The target was a plasmid maintenance system killer protein from the Terrabacteria group.

Target sequence: MAFERQAYKRLDILEAAPNKEALMQLPSNRFEALSGDRKGQYSIRINNKWRICFNWPDDSPTPFNIEIVDYH

Starting antibody Fv, with heavy (H:) and light (L:) chains each numbered sequentially: VH: QVHLVQSGAEVKEPGSSVTVSCKASGGSLRNYMFSWVRQAPGQGLEWMGGIIPLIGYRTSAQRFQGRVTFTADESTTTVYMDLSSLRSDDTAVYYCARGRIQRENPKRFRLVNIFDSWGQGTLVTVSS VL: EIVMTQSPATLSLSSGERATLSCRASRSIYNMLAWYQQKPGQAPRLLIYDGSKRATGFSARFAGSGSGTEFTLTISSLQSEDSAIYYCQQHFALLRQTFGQGTKVEIK

Structure prediction before any mutation:
């Protein structure tokens, strides 16, 4: 129940964002650029356990490859 | 085999509302995403929006904002589209279509909007 | 919004000929393109996804190719049951799906 509501809110924020800079400006997103196997991807926080991961290169008007990922 | 069965055709008056149901077989709705796509007579496919039942997430195309609601009922494995304030240009066949949540392991949910299953369609005619 | 443009609007060919259908995206969608076949009075049916992967139940006569902004569906040796409208769809933008306007394939 709490996960579902939290995931909803974060997806809504992702959908409304005009660019990845807008995601950076909201501290609750805990925006991260990923490294290693996920270099070129970014994440925003759902809760302490889950994140939304996606690609958003500078030349893309929207994010893509959207995944919900357990970080722990 | 077809896994999405929709409710029957409807004839509606302008200003009224319609609910189209889409019963999914093949397990829990929480394993999938669902979209609604309509097709006016002689026209192409128009995406209306959809629902991710796992998290209750709903989205609609801008032109339907305020008029369309998507719901899911896990107990009957049925998704619904409610369209209100009907007008004659809402006359169309309405399809439900199933996208996928790919779970390679319990730690990753990949959201994929490839519509690999479609309902048979529901004709909604709005009298002029 | 990602605009999908299909050409030609109608393709009239004889049985046995090769049909070539085009789909152009208004920006790169990488390989994230699907094709659907829709016969009269029927729901659309998934034909190709990820640009070139064929869905189960379609013969190897159907081939998808392309990436970026330009995509092609080829039907080799056209048969009467291939008469349908074909739609492309980008599955790049998860939260905003768009279809092309369709290409009608007719058998003379």
């Amino acid at each position: 129940m709490a996960f579902e509501r939290q995931a909803y809110k974060r997806l809504d924020i992702l959908e409304a964002a005009p660019n990845k800079e807008a995601l950076m400006q909201l501290p609750s997103n805990r925006f991260e650029a990923l490294s290693g196997d996920r270099k070129g991807q970014y994440s925003i926080r759902i809760n302490n356990k889950w994140r939304i991961c996606f690609n958003w290169p500078d030349d893309s008007p929207t994010p893509f490859n959207i995944e919900i990922v357990d970080y722990h | 085999q077809v896994h999405l069965v929709q409710s029957g055709a409807e004839v509606k008056e302008p200003g009224s509302s319609v609910t189209v149901s889409c019963k999914a077989s093949g397990g829990s709705l929480r394993n999938y995403m669902f979209s609604w796509v309509r097709q006016a007579p002689g026209q192409g496919l128009e995406w209306m929006g959809g629902i991710i039942p796992l998290i209750g997430y709903r989205t609609s195309a801008q032109r339907f904002q305020g008029r369309v609601t998507f719901t899911a009922d896990e107990s009957t494995t049925t998704v619904y589209m409610d369209l209100s304030s009907l007008r004659s240009d809402d006359t169309a066949v309405y399809y439900c279509a199933r996208g996928r949540i790919q779970r390679e392991n319990p730690k990753r949910f990949r959201l994929v909007n490839i519509f690999d299953s479609w309902g048979q369609g529901t004709l909604v005619t709005v009298s002029s | 919004e990602i605009v999908m443009t299909q050409s030609p609007a109608t393709l009239s060919l004889s049985s046995g000929e090769r049909a070539t259908l085009s789909c152009r995206a208004s920006r790169s969608i990488y390989n994230m393109l699907a094709w659907y076949q829709q016969k009269p009075g029927q729901a659309p049916r998934l034909l190709i996804y990820d640009g070139s992967k064929r869905a189960t139940g379609f013969s190897a006569r159907f081939a998808g190719s392309g990436s970026g902004t330009e995509f092609t569906l080829t039907i080799s040796s056209l048969q009467s049951e291939d008469s349908a409208i074909y739609y492309c769809q980008q599955h790049f933008a998860l939260l905003r799906q768009t279809f092309g306007q369709g290409t009608k394939v007719e058998i003379k």

All structures and binding outcomes here were computed, and none was measured.

## Candidate 1

H:Y57K, in CDR-H2, was predicted to be helpful and became the baseline. The tyrosine had rested against the target's Y8, L11 and D12 and hydrogen-bonded to E15. Lysine kept the contacts with Y8 and L11 while forming salt bridges with D12 and E15. Its long stem and charged tip probably suited a helix with hydrophobic and acidic residues side by side.

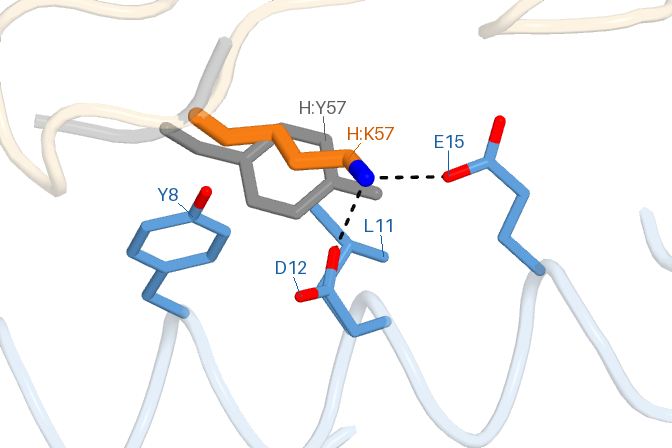
H:Y57K with target Y8, L11, D12 and E15, showing the old side chain in gray, the new one in orange and the target's residues in blue. Each close-up shows one of several predicted models, with close polar atoms joined by dashes; the text follows the consensus of the predictions, so the two can differ.

## Candidate 2

In CDR-L3, L:F92I was predicted to be harmless but no improvement, so it was set aside. Isoleucine retained the phenylalanine's contact with target F64 and also touched T62, while L:R27 lost its hydrogen bond to the backbone of target D59. An aromatic ring was apparently dispensable here.

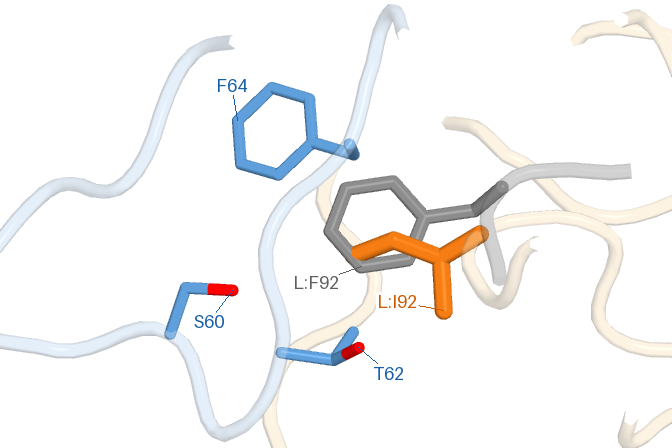
L:F92I with target S60, T62 and F64.

## Candidate 3

L:L95F, also in CDR-L3, was predicted to be very helpful and joined the baseline. Leucine had touched only E15 on the target, whereas phenylalanine reached L14 and I66 as well. The larger ring likely covered hydrophobic surface between the helix and the I66 loop that leucine had left open.

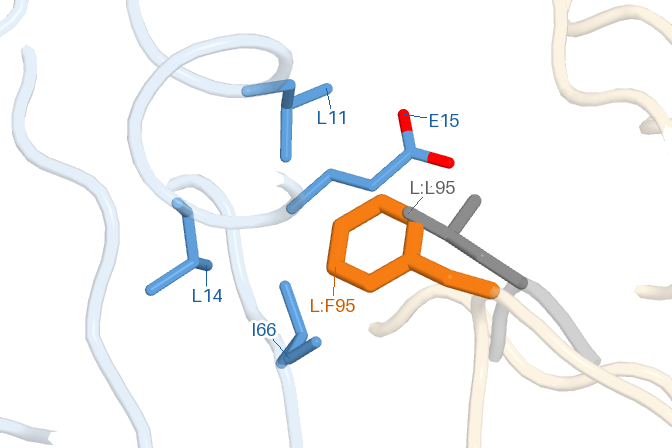
L:L95F with target L11, L14, E15 and I66.

## Candidate 4

Together, H:I55V in CDR-H2 and H:F109M in CDR-H3 were predicted to be helpful, and both were carried forward. Isoleucine had lain against target E4, A7 and L11; valine sat against F3 and A7. Methionine preserved the phenylalanine's contacts with target W50 and I68 and its backbone hydrogen bond to I68. H:L111 also gained contact with I68. The slimmer side chains may have fitted more snugly, but neither was tested alone.

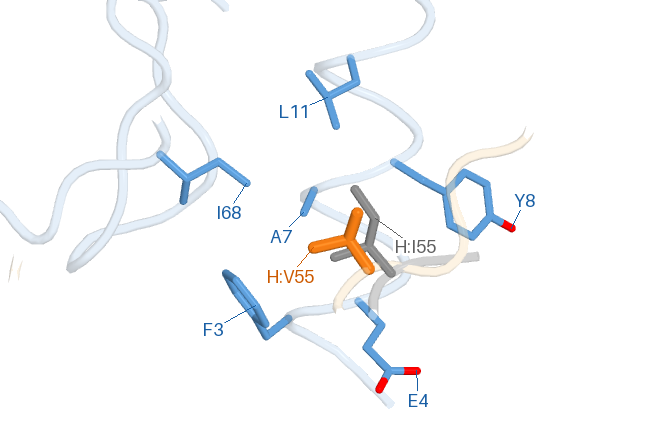
H:I55V with target F3, E4, A7, Y8, L11 and I68.

## Candidate 5

The prediction for H:R30W, in CDR-H1, was neutral, and the baseline stayed as it was. Arginine had formed a salt bridge with target E4, while tryptophan found no lasting contact. That bridge seemed to contribute little, as is common for charge pairs exposed to water.

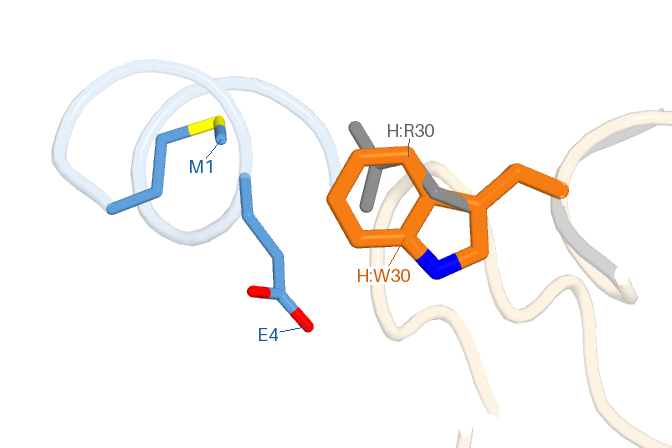
H:R30W with target M1 and E4.

## Candidate 6

Combining H:K107Y in CDR-H3 with L:F92D was predicted to be very harmful, and neither was kept. Like lysine, tyrosine lay against target D70 and made a backbone hydrogen bond to it. Aspartate, however, only grazed P63 and F64, where phenylalanine had nestled against T62 and F64. L:R27 also lost its bond to target D59. A charge beside the F64 ring was the likelier culprit, although the pairing left that unproven.

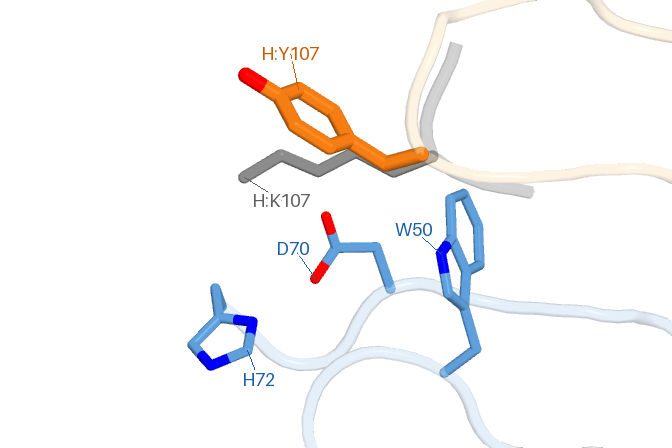
H:K107Y with target W50, D70 and H72.

## Candidate 7

L:Y30R, in CDR-L1, was predicted to make no real difference and was not adopted. Arginine took over the tyrosine's contact with target F64, while L:R27 slipped away from target S60. Arginine's long stem and flat tip can both lie against an aromatic ring, which may explain the tolerance.

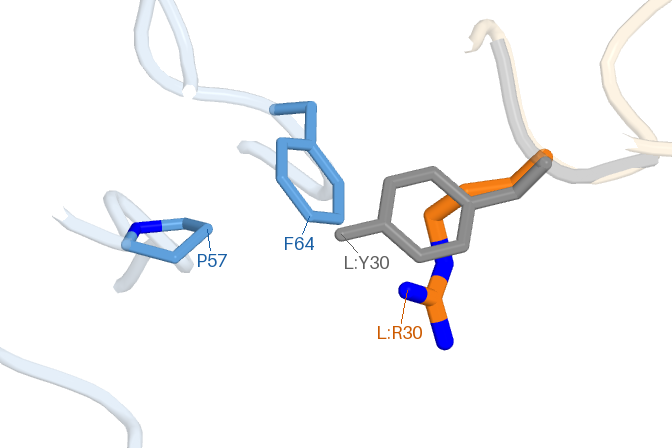
L:Y30R with target P57 and F64.

## Candidate 8

Enlarging a CDR-H3 residue with H:L111Y was predicted to be harmful, so leucine stayed. Tyrosine kept both the backbone hydrogen bond to target I66 and the contact with I68, and H:R110 gained contact with target N65. The contacts did not explain the decline, though the bulkier, more polar ring may have fitted less comfortably.

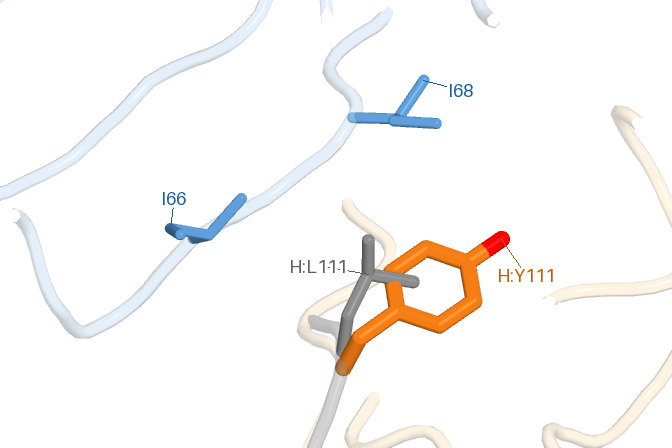
H:L111Y with target I66 and I68.

## Candidate 9

Shrinking the same residue with H:L111A was predicted to be harmful, and the baseline again held. Alanine maintained neither the contact with target I68 nor the backbone bond to I66. With larger and smaller replacements both faring worse, leucine seemed about the right size to seat this part of the loop.

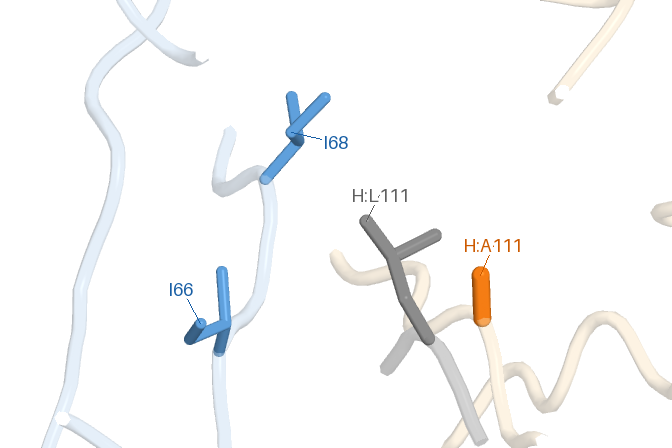
H:L111A with target I66 and I68.

## Candidate 10

The CDR-H3 pair H:R108I and H:R110S came out neutral in the prediction and was left behind. H:R108 had formed a salt bridge with target E67 and touched V69, but also sat near the like charge of R38. Isoleucine simply leaned on E67. Serine stayed against E67 and hydrogen-bonded to it, replacing the bond from H:R110 to target N65. Relief of repulsion may have offset the lost salt bridge.

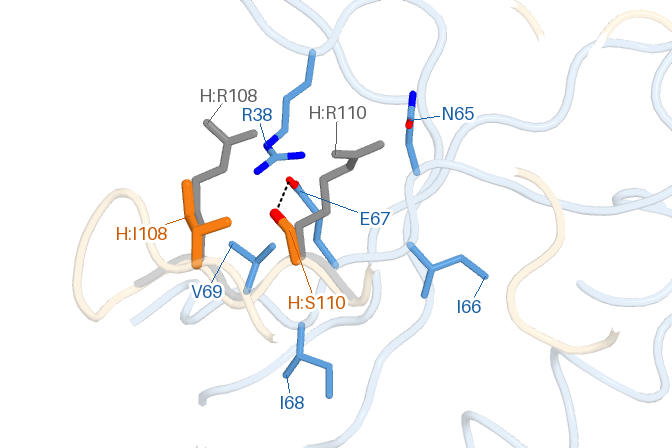
H:R108I and H:R110S with target R38, N65, I66, E67, I68 and V69.

## Candidate 11

On its own, H:R108N was predicted to be harmless, with no gain to carry forward. Asparagine gave up the salt bridge to target E67, kept the V69 contact and hydrogen-bonded to R38. Between opposite charges on the target, a neutral residue apparently served as well as a positive one.

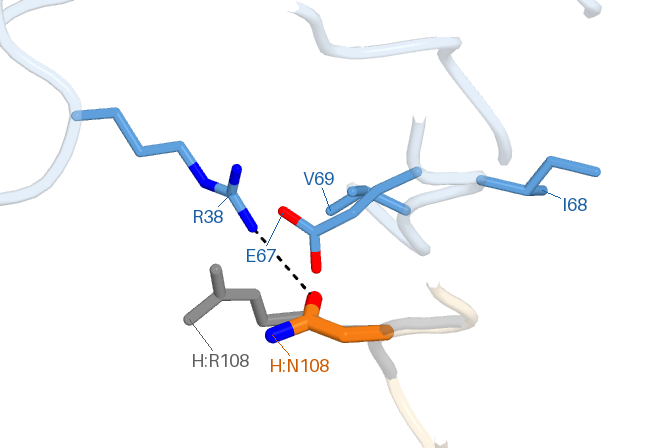
H:R108N with target R38, E67, I68 and V69.

## Candidate 12

With L:F92Y the predicted effect was neutral, and phenylalanine remained. Tyrosine preserved the contacts with target T62 and F64 and added a hydrogen bond to S60, while L:R27 gained a salt bridge with target D59. These polar additions may only have replaced interactions with water.

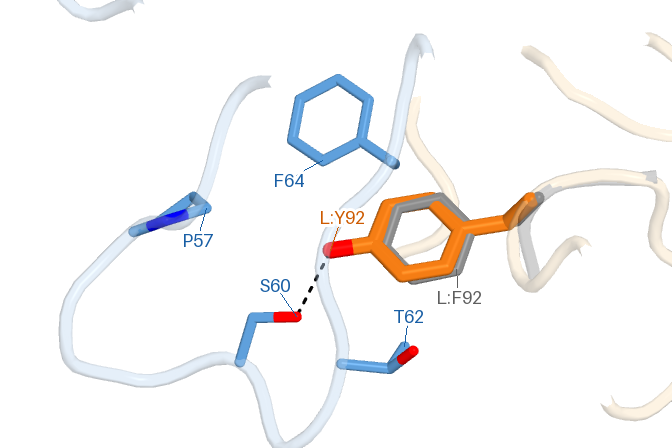
L:F92Y with target P57, S60, T62 and F64.

## Candidate 13

H:K57L, paired with L:R27Y in CDR-L1, was predicted to be harmful, and both were dropped. Leucine still touched target Y8 and L11 but could not form the salt bridges to D12 and E15. Tyrosine kept the arginine's contact with target P61 but lost S60 and the hydrogen bond to the D59 backbone. Losing the lysine's charge would agree with candidate 1, though either mutation could have contributed.

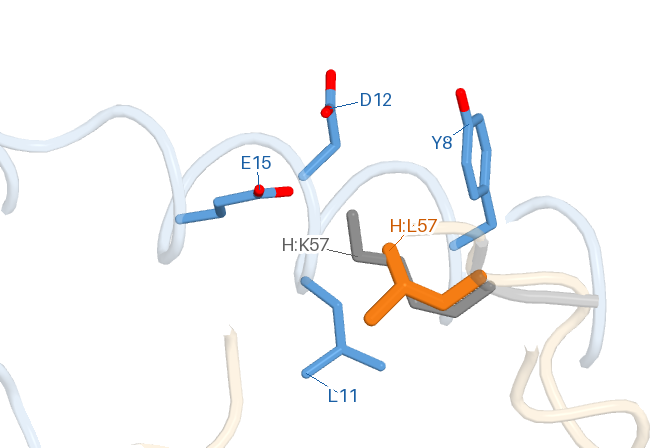
H:K57L with target Y8, L11, D12 and E15.

## Candidate 14

Introducing L:Y30L and L:F95R together was predicted to be very harmful, leaving the baseline unchanged. The original rings had contacted target F64 and the patch of L14, E15 and I66, respectively. The mutant could not be placed reliably on the target, so its contacts were unknown. Burying arginine against L14 and I66 was a plausible cause, but a role for L:Y30L could not be excluded.

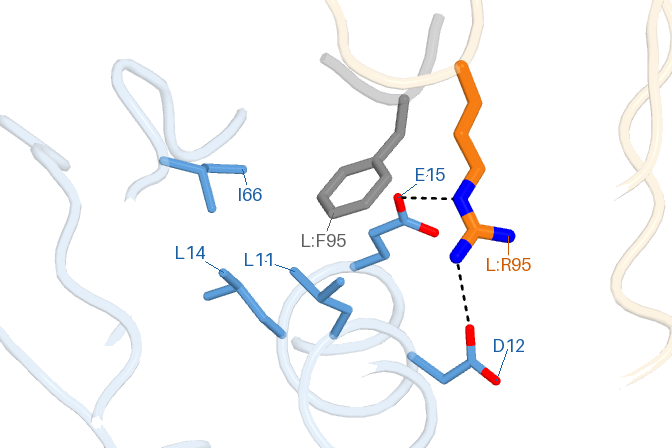
L:F95R with target L11, D12, L14, E15 and I66.

## Candidate 15

H:R110L with L:F95Y was predicted to be harmless but offered no advance, and neither was retained. Leucine lay against target N65 and E67 without the arginine's hydrogen bond to N65. Tyrosine kept L14 and E15, lost I66 and hydrogen-bonded to the backbone of L11. Keeping a ring at L:95 probably preserved much of the fit.

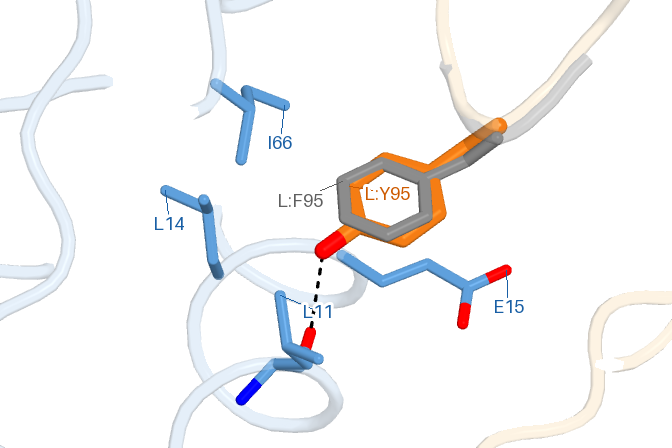
L:F95Y with target L11, L14, E15 and I66.

## Candidate 16

For H:R30S the prediction was neutral, and arginine stayed. Serine lost the salt bridge to target E4 and made no persistent contact of its own. As with tryptophan, this suggested that the position carried little of the interface.

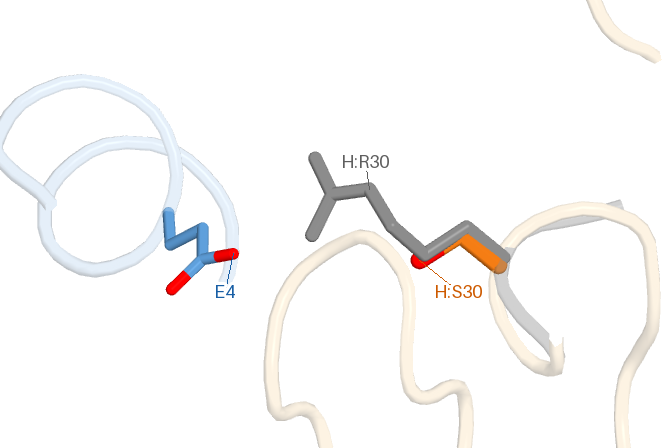
H:R30S with target E4.

## The final design

Candidate 4 was the best overall, carrying H:Y57K, L:L95F, H:I55V and H:F109M. It was predicted to bind far better than the starting antibody, with a confidently modelled interface.

Final sequences: VH: QVHLVQSGAEVKEPGSSVTVSCKASGGSLRNYMFSWVRQAPGQGLEWMGGIIPLVGKRTSAQRFQGRVTFTADESTTTVYMDLSSLRSDDTAVYYCARGRIQRENPKRMRLVNIFDSWGQGTLVTVSS VL: EIVMTQSPATLSLSSGERATLSCRASRSIYNMLAWYQQKPGQAPRLLIYDGSKRATGFSARFAGSGSGTEFTLTISSLQSEDSAIYYCQQHFALFRQTFGQGTKVEIK

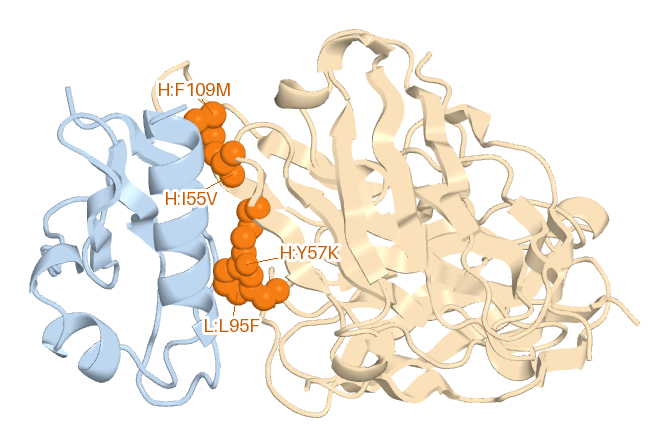
The whole final complex, with the target in pale blue, the binder in pale orange and the side chains that differ from the start as orange spheres.

## What the target wanted

Along the target's helix, the predictions favored lysine at H:57, lying across Y8 and L11 and pairing with D12 and E15. They most clearly favored an aromatic ring at L:95, where phenylalanine spanned L14, E15 and I66.

At the target's strand, they favored backbone hydrogen bonds from H:107, H:109 and H:111 to D70, I68 and I66, with leucine at H:111. Methionine at H:109, against W50 and I68, and valine at H:55, against F3 and A7, were favored as a pair. Beside target F64, phenylalanine, tyrosine or isoleucine served at L:92, and tyrosine or arginine at L:30. The arginines at H:30, H:108 and H:110 appeared replaceable.

The predictions argued against alanine or tyrosine at H:111. Less certainly, because these came only in paired mutations, they argued against removing the charge at H:57, or placing aspartate at L:92 or arginine at L:95, where the target offered hydrophobic surface.